The target was a barstar (barnase inhibitor) domain-containing protein from Alphaproteobacteria, possibly just one domain of it: MSASDPLRTLGEHASVTHMKVIRLDASGWRSPEDFYSALLPQLEAPDWHGRNLNALEESLRDGDINKVEPPFKVVVKDAPSEMGDFLSEVAAVFNDVRDATRAEISFEAI

The starting binder was an antibody Fv: VH: QVQLQQSGPELEKPGASVKISCKASGYGASDAIINWVKQSHGKSLEWIGLIDLGNGSTSYNQKFRGKATLTVDKSSSTAYMDLLSLTSEDSAVYFCARNSFALPMIGYWGSGTPVTVSS VL: DIELTQSPAIMSASPGEKVTMTCSASSSVKHLHWYQQKSGTSPKRWIYDASNLFSGVPGRFSGSGSGNSYSLTISSVEAEDDATYYCQQKYDSIFTFGSGTKVEIK

Predicted starting complex, target first:
Amino acid sequence: MSASDPLRTLGEHASVTHMKVIRLDASGWRSPEDFYSALLPQLEAPDWHGRNLNALEESLRDGDINKVEPPFKVVVKDAPSEMGDFLSEVAAVFNDVRDATRAEISFEAI
Amino acid sequence: QVQLQQSGPELEKPGASVKISCKASGYGASDAIINWVKQSHGKSLEWIGLIDLGNGSTSYNQKFRGKATLTVDKSSSTAYMDLLSLTSEDSAVYFCARNSFALPMIGYWGSGTPVTVSS
Amino acid sequence: DIELTQSPAIMSASPGEKVTMTCSASSSVKHLHWYQQKSGTSPKRWIYDASNLFSGVPGRFSGSGSGNSYSLTISSVEAEDDATYYCQQKYDSIFTFGSGTKVEIK
């Protein structure tokens, strides 16, 4: 929708479509609660959005809850190792939603 | 996808009991909160109570205490409602309905179980 | 216990008319939702938290209100809007439905 896109081949223009990247600095995280506190505002989720994986999966599947809509990518940087199991579950939720709805969402911990 | 499958229609005599079921499937089914709602013909919706499928906790509308009992089979994610000492006033469609996890509301409804109490 | 009273109980409208129905709470509520129920079917989620439409709900629907006074408006009714509309709130672990407004389209 931008009026000023640089000209490219048709394939390159299609591949440069807008993709929101949500970057979260996890270096100070101590629990899953820190993840929700960081992510939910970036999705423009309602104040009362549940803080658990079932609620996240529901709002990712149901495009009417959070104001930020696909396509987007969530990148979590520098998470402590004790957060690894939880973040693997988050990645599984993103995969499950993408597989079930074909929504253009992804999750990566780096 | 989220589904709530309710048991079929029931025809009972006054004084009998009936047990109807609601099986939850789809994401989060084992942690779902299931509401039961009564709708008599031509009348409004009346909340009976709820049960947490994950831990069995219940909450009841005071009007239905002693009339309705809610239970769960956790292994099958199935909620049950027993209606006791049936009278003609218990004739209704009984819906099960699952709470949204993200929103403070009922998110998904079953198709309803008709219960008819006739003399 | 919070009671939700809807008005009117029944209304008739012709296609194209604007209709407004109300839901009054006996005390202030925090989150008020609306469901549509067509005859012979289960209720469907319609509007959440007073004013947010679910996917598939036509744009002619709107909701407003806060505290103990809420309304649902259809700007230009269509035949498919023939249904009963229920408001609902949750306080603690107790759910309350409104008395319902039946909309009949001529």
């Amino acid at each position: 929708m931008s009026a000023s896109d640089p000209l490219r081949t048709l394939g390159e223009h299609a591949s440069v479509t807008h993709m929101k990247v949500i970057r979260l600095d996890a270096s100070g995280w101590r629990s899953p609660e820190d993840f929700y506190s960081a992510l939910l505002p970036q999705l423009e989720a309602p104040d009362w959005h549940g803080r658990n994986l079932n609620a996240l999966e529901e709002s990712l599947r149901d495009g009417d809850i959070n104001k930020v809509e696909p396509p987007f990518k969530v990148v979590v940087k520098d998470a402590p190792s004790e957060m690894g199991d939880f973040l693997s579950e988050v990645a599984a939720v993103f995969n499950d939603v993408r597989d079930a709805t074909r929504a253009e969402i992804s999750f990566e911990a780096i | 996808q989220v589904q709530l499958q309710q048991s079929g229609p029931e025809l009972e005599k006054p004084g009998a009991s009936v047990k109807i079921s609601c099986k939850a499937s789809g994401y989060g089914a084992s942690d779902a909160i299931i509401n039961w709602v009564k709708q008599s013909h031509g009348k409004s919706l009346e909340w009976i109570g709820l049960i947490d499928l994950g831990n069995g906790s219940t909450s009841y509308n005071q009007k239905f205490r002693g009339k309705a009992t809610l239970t769960v089979d956790k292994s099958s994610s199935t909620a049950y409602m027993d209606l006791l000492s049936l009278t003609s006033e218990d004739s209704a469609v009984y819906f099960c309905a699952r709470n949204s996890f993200a929103l403070p509301m009922i998110g998904y409804w079953g198709s309803g179980t008709p219960v008819t109490v006739s003399s | 216990d919070i009671e939700l009273t809807q008005s009117p109980a029944i209304m008739s409208a012709s296609p194209g008319e604007k209709v407004t129905m109300t839901c009054s709470a006996s005390s202030s509520v925090k989150h008020l939702h609306w469901y549509q129920q067509k005859s012979g079917t289960s209720p469907k989620r319609w509007i959440y938290d007073a004013s947010n439409l679910f996917s598939g709900v036509p744009g002619r629907f709107s909701g407003s209100g806060s505290g103990n006074s809420y309304s649902l408006t259809i700007s230009s009714v269509e035949a498919e809007d023939d249904a009963t509309y229920y408001c609902q709130q949750k306080y603690d672990s107790i759910f309350t439905f409104g008395s319902g407004t039946k909309v009949e389209i001529k």

The site on the target combined a helical stretch, including N54, A55, E57, E58 and R61, with loops bearing W48, D62, D64 and I65. Heavy-chain CDR-H1 met the helical part, the light chain met the loops, and CDR-H3 spanned both. Residues are numbered sequentially along each chain, not by an antibody scheme. Every structure and every verdict on binding here came from prediction, and none from experiment. Each step edited the template, meaning the best design so far.

The first step was heavy-chain P104→M, in CDR-H3, where the proline rested against target W48. The edit was predicted to be very harmful. No reliable bound arrangement emerged, so there were no new contacts to inspect. Proline restricts the backbone, and in this template the loop may have depended on that restraint.

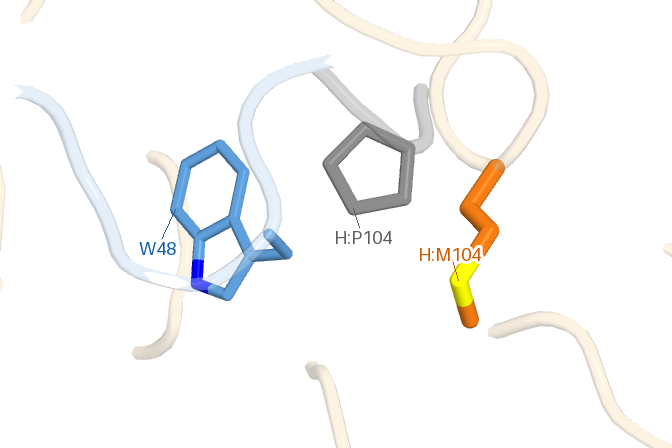
Heavy-chain P104→M laid onto the earlier pose near target W48, with the old side chain gray, the new one orange and the target blue. Throughout, dashed lines are the polar contacts of just the one model drawn; only those that persist from model to model count as bonds in the text.

Next came heavy-chain S57→D + P104→M, pairing the same replacement beside target W48 with an edit to a CDR-H2 serine that had no steady target contact. Predicted binding again diminished sharply, and the antibody could not be placed with confidence. The added aspartate evidently did not offset the methionine here.

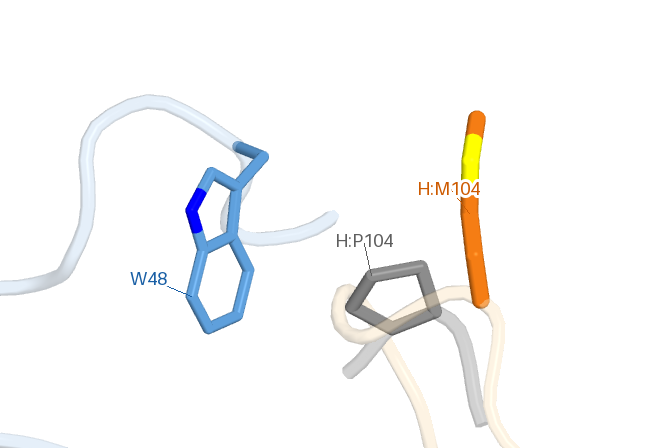
Heavy-chain P104→M overlaid on the earlier pose, beside target W48.

Light-chain D49→N altered a CDR-L2 aspartate that both lay against target W48 and hydrogen-bonded to it. This was predicted to be harmless but no gain, so the template stayed. Asparagine kept the packing without the hydrogen bond, suggesting that neither that bond nor the negative charge was essential.

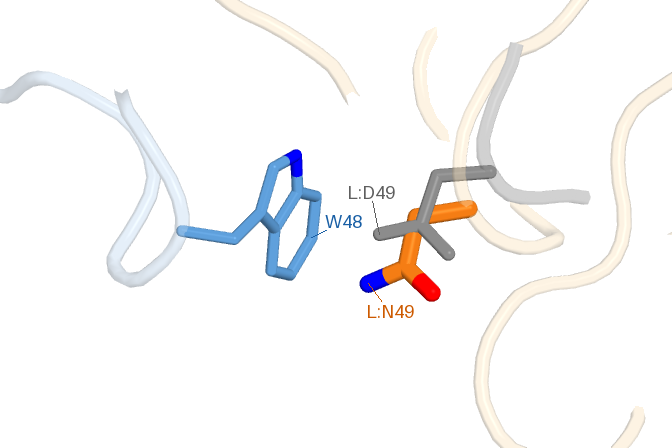
Light-chain D49→N next to target W48.

Heavy-chain N99→D + F101→S changed two CDR-H3 residues. N99 had no regular partner on the target, whereas F101 lay across target N54 and A55 and hydrogen-bonded through its backbone to target E58. The pair was predicted to diminish binding greatly, leaving no credible complex. Losing the aromatic ring is a plausible cause, though the new charge could also have contributed.

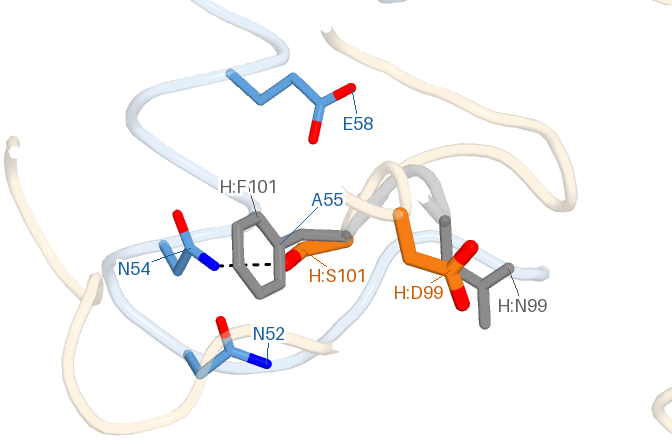
Heavy-chain N99→D + F101→S with target N52, N54, A55 and E58.

Heavy-chain D31→W + light-chain D49→H replaced the CDR-H1 aspartate that hydrogen-bonded to target N54 and the aspartate beside target W48. Together they were predicted to be very harmful, and the binding geometry became uncertain. Either ring might have crowded a space suited to a short polar residue.

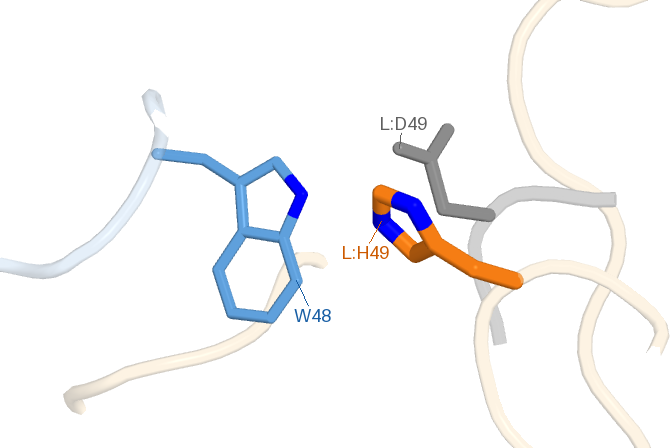
Light-chain D49→H alongside target W48.

In heavy-chain D31→T + light-chain L53→R, the partner of target N54 changed along with a CDR-L2 leucine that made no lasting contact. This step was predicted to diminish binding. Threonine only grazed target N54, and arginine found no partner. CDR-H3 gained contacts with target P46, G50 and E58, but light-chain Y48 and S55 lost their hydrogen bonds to target D64. The interface may have shifted unfavorably, through either edit or both.

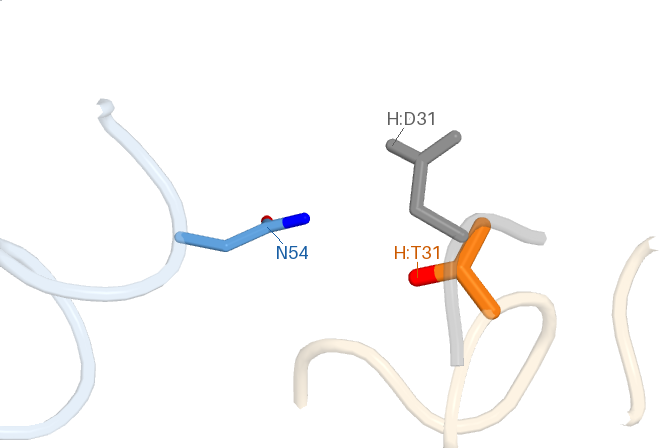
Heavy-chain D31→T near target N54.

Heavy-chain L103→I concerned the CDR-H3 leucine nestled against target W48 and I65. It was predicted to be harmless, with binding about level, and was not kept. Isoleucine touched the same residues, while heavy-chain Y108 came to lean on target E58. This nonpolar patch apparently accepted either branching pattern.

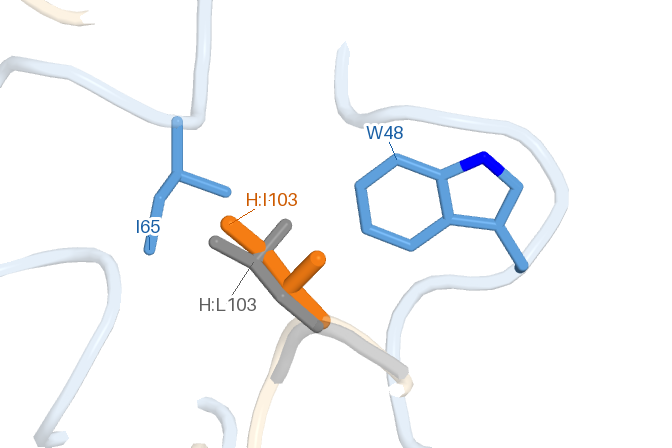
Heavy-chain L103→I with target W48 and I65.

Heavy-chain F101→L changed only the ring covering target N54 and A55. The edit was predicted to be very harmful, and no trustworthy pose remained. Since leucine is also hydrophobic, the position seemed to need something more, perhaps the size or flat face of phenylalanine.

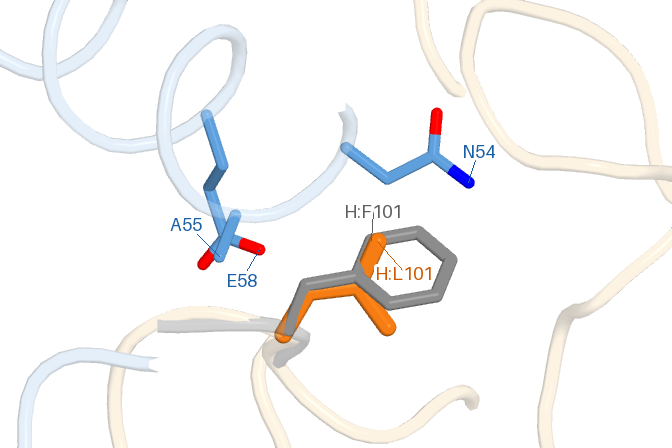
Heavy-chain F101→L among target N54, A55 and E58.

Heavy-chain F101→T + light-chain L53→E replaced that same ring and the non-contacting CDR-L2 leucine. Predicted binding diminished steeply, with no settled placement on the target. Threonine probably could not cover the helical surface as the ring had, although the effect of the glutamate was not isolated.

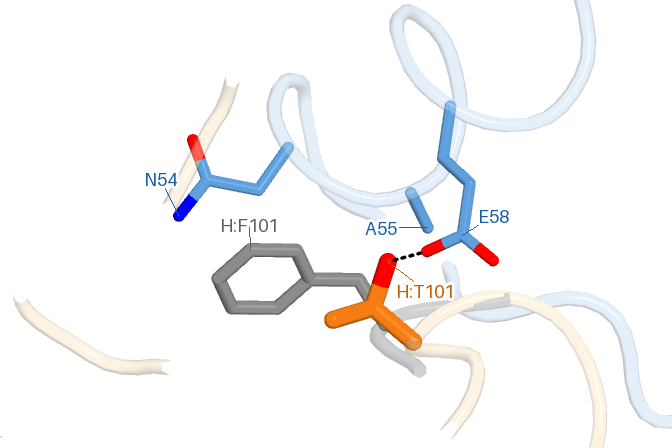
Heavy-chain F101→T with target N54, A55 and E58.

Light-chain K90→E reversed the charge of a CDR-L3 residue that had no steady contact with the target. It was predicted to boost binding greatly, and this design became the template. The glutamate did not engage the target either, so the contacts do not explain the gain. Simple attraction is unlikely at such an acidic site; an indirect effect on the antibody's own loops is one possibility.

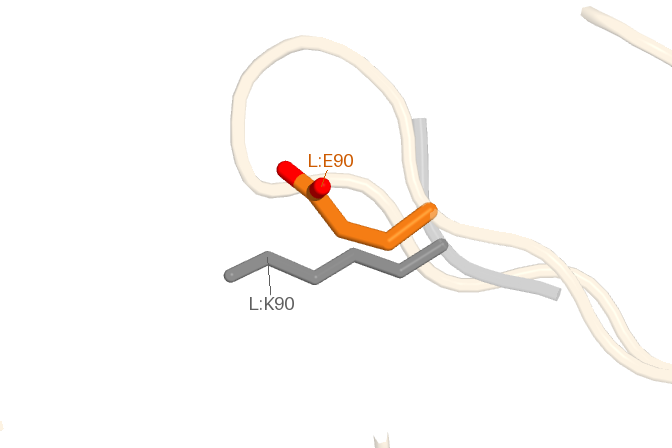
Light-chain K90→E, with no target residue close enough to draw.

On this template came heavy-chain F101→K + light-chain Y48→P. The phenylalanine still covered target N54 and A55, while the framework tyrosine lay against target W48 and hydrogen-bonded to the backbone of target D64 and I65. The combination was predicted to be severely harmful and gave no dependable complex. It removed an aromatic contact from each chain, and proline may also have distorted the framework.

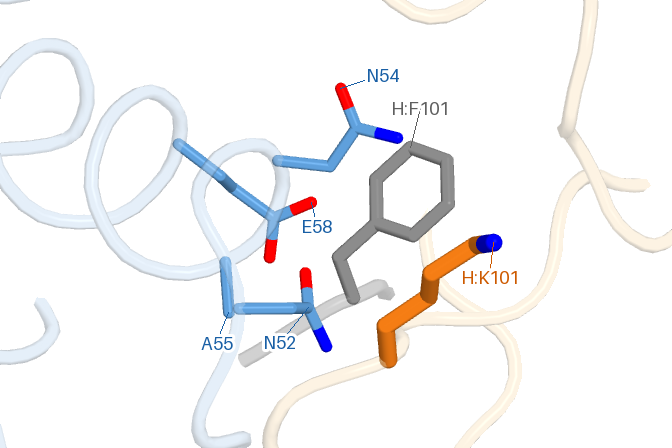
Heavy-chain F101→K laid onto the earlier pose, with target N52, N54, A55 and E58.

Light-chain S93→D edited another CDR-L3 residue without a stable target contact. The change was predicted to be harmless, but it offered no advantage and was left behind. Aspartate also made no steady contact, and the result suggested that extra negative charge in this loop was not useful in itself.

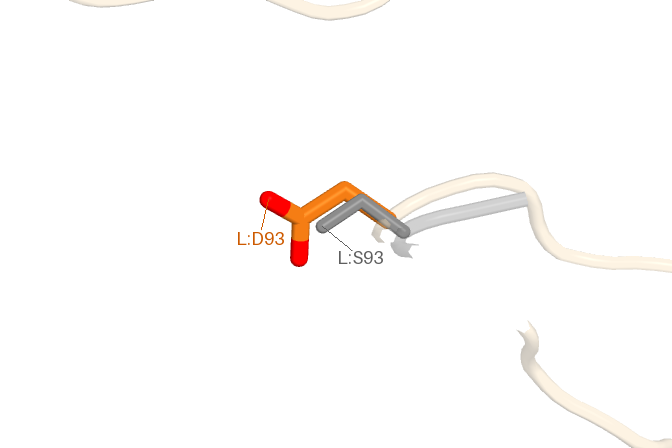
Light-chain S93→D, with no target residue near enough to appear.

Heavy-chain F101→L was then tried with light-chain E90 present, again replacing the ring on target N54 and A55. It was predicted to diminish binding greatly. This time a pose emerged, in which leucine touched target N54, A55 and E58 and kept the backbone hydrogen bond. However, heavy-chain D31 lost its bond to target N54, heavy-chain A102 left target A55, and light-chain Y48 lost its bond to the target D64 backbone. New contacts with target P46, D62 and D64 did not compensate. The ring may therefore have helped to seat the surrounding interface.

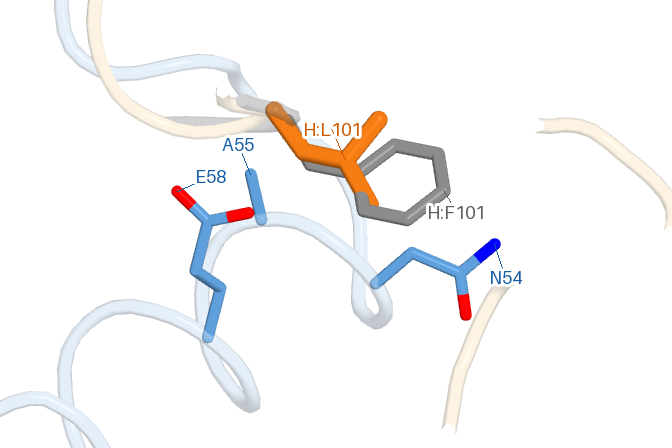
Heavy-chain F101→L beside target N54, A55 and E58.

Heavy-chain S57→D + P104→M also returned, with the serine still lacking a target partner and the proline still against target W48. Now the pair was predicted to be helpful, and both edits entered the template. D57 made no steady contact, M104 packed against target W48, and neighboring heavy-chain L103 gained a backbone hydrogen bond to that tryptophan. A more flexible loop may have permitted the bond, but neither edit was tested alone on this template. Only light-chain K90→E distinguished this step from the pair's earlier, very harmful prediction, showing how much an outcome can depend on its background.

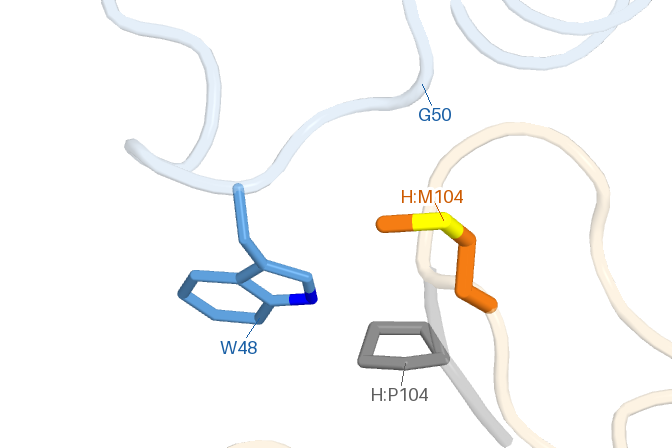
Heavy-chain P104→M with target W48 and G50.

Heavy-chain D31→H + light-chain D49→W replaced the aspartate bonded to target N54 and the aspartate that by now simply rested against target W48. This was predicted to be very harmful, and no convincing pose was found. As with the earlier rings at these positions, excess bulk or the lost bond to target N54 could have been responsible.

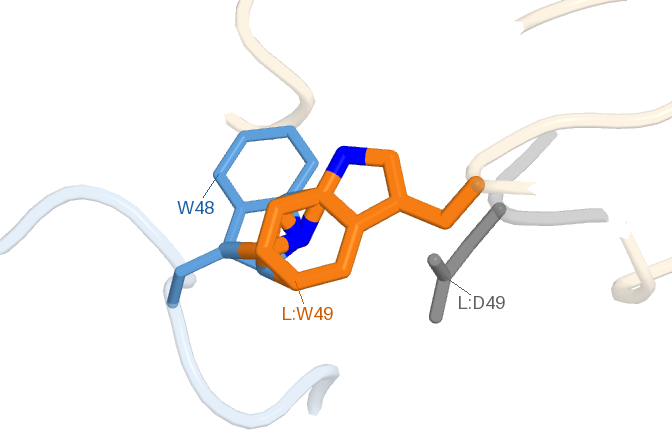
Light-chain D49→W next to target W48.

Heavy-chain Y27→S + F101→R exchanged a CDR-H1 tyrosine lying on target N54, E57 and E58, together with the phenylalanine on target N54 and A55. The edits were predicted to diminish binding drastically, leaving the complex ill-defined. Arginine might seem suited to an acidic surface, but its charge apparently could not make up for the lost rings.

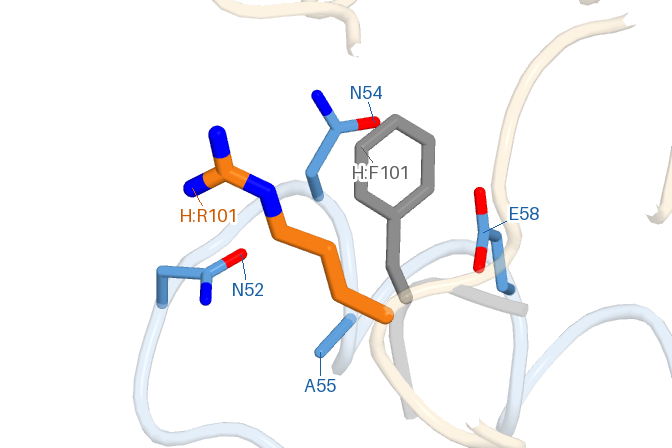
Heavy-chain F101→R with target N52, N54, A55 and E58.

Heavy-chain Y27→K changed only the tyrosine on target N54, E57 and E58. It was predicted to boost binding and was carried forward. Lysine stayed against target E57 and formed salt bridges with target E57 and D96. Its long, flexible side chain probably brought a positive charge within reach of both carboxylates.

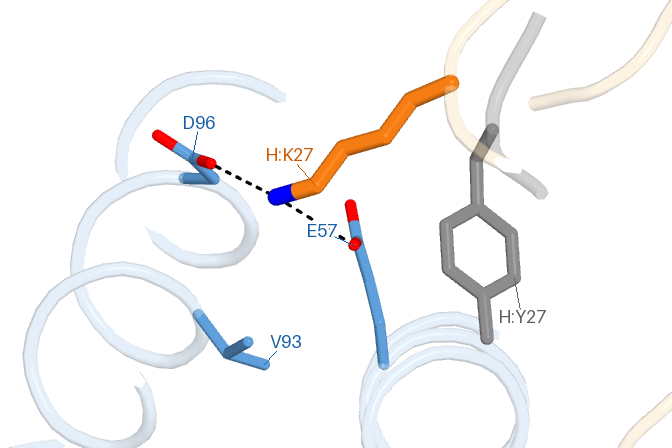
Heavy-chain Y27→K with target E57, V93 and D96, the old binder laid onto the new pose.

The best design overall combined heavy-chain Y27→K + S57→D + P104→M with light-chain K90→E. It had a confidently modelled interface and was predicted to bind far better than the start. Its sequence was: VH: QVQLQQSGPELEKPGASVKISCKASGKGASDAIINWVKQSHGKSLEWIGLIDLGNGDTSYNQKFRGKATLTVDKSSSTAYMDLLSLTSEDSAVYFCARNSFALMMIGYWGSGTPVTVSS VL: DIELTQSPAIMSASPGEKVTMTCSASSSVKHLHWYQQKSGTSPKRWIYDASNLFSGVPGRFSGSGSGNSYSLTISSVEAEDDATYYCQQEYDSIFTFGSGTKVEIK

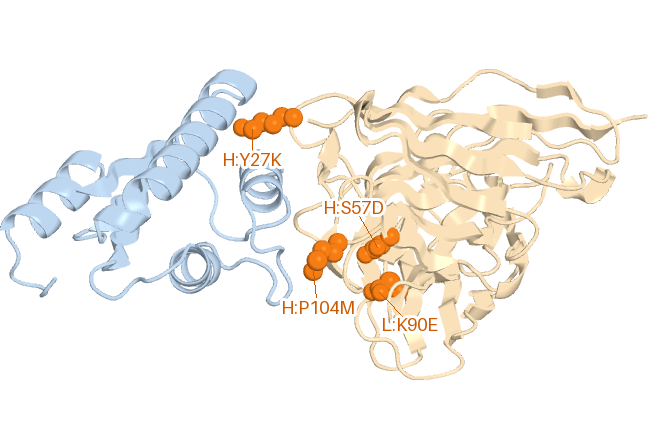
The whole final complex, with the target pale blue, the binder pale orange and the side chains that differ from the start as orange spheres.

Along the target's helical face, the predictions favored phenylalanine at heavy-chain 101 over target N54 and A55, a short hydrogen-bonding aspartate at heavy-chain 31, and lysine at heavy-chain 27 reaching target E57 and D96. In the final model, target E58 was held by a salt bridge from heavy-chain R98 and by hydrogen bonds from heavy-chain S100 and the CDR-H3 backbone, while the small heavy-chain A102 bonded to the backbone of target G50.

Around target W48, they favored nonpolar packing from leucine or isoleucine at heavy-chain 103 and methionine at heavy-chain 104, the latter only in the company of light-chain E90 and heavy-chain D57. Light-chain H31, Y48 and a compact aspartate or asparagine at 49 completed that surround, while light-chain R45 and S55 engaged target D62 and D64. Glutamate was strongly preferred to lysine at light-chain 90 despite making no steady contact.

The predictions disfavored every design that replaced heavy-chain F101. On the weaker evidence of paired edits, they also argued against threonine or bulky rings at heavy-chain 31, rings at light-chain 49 and proline at light-chain 48.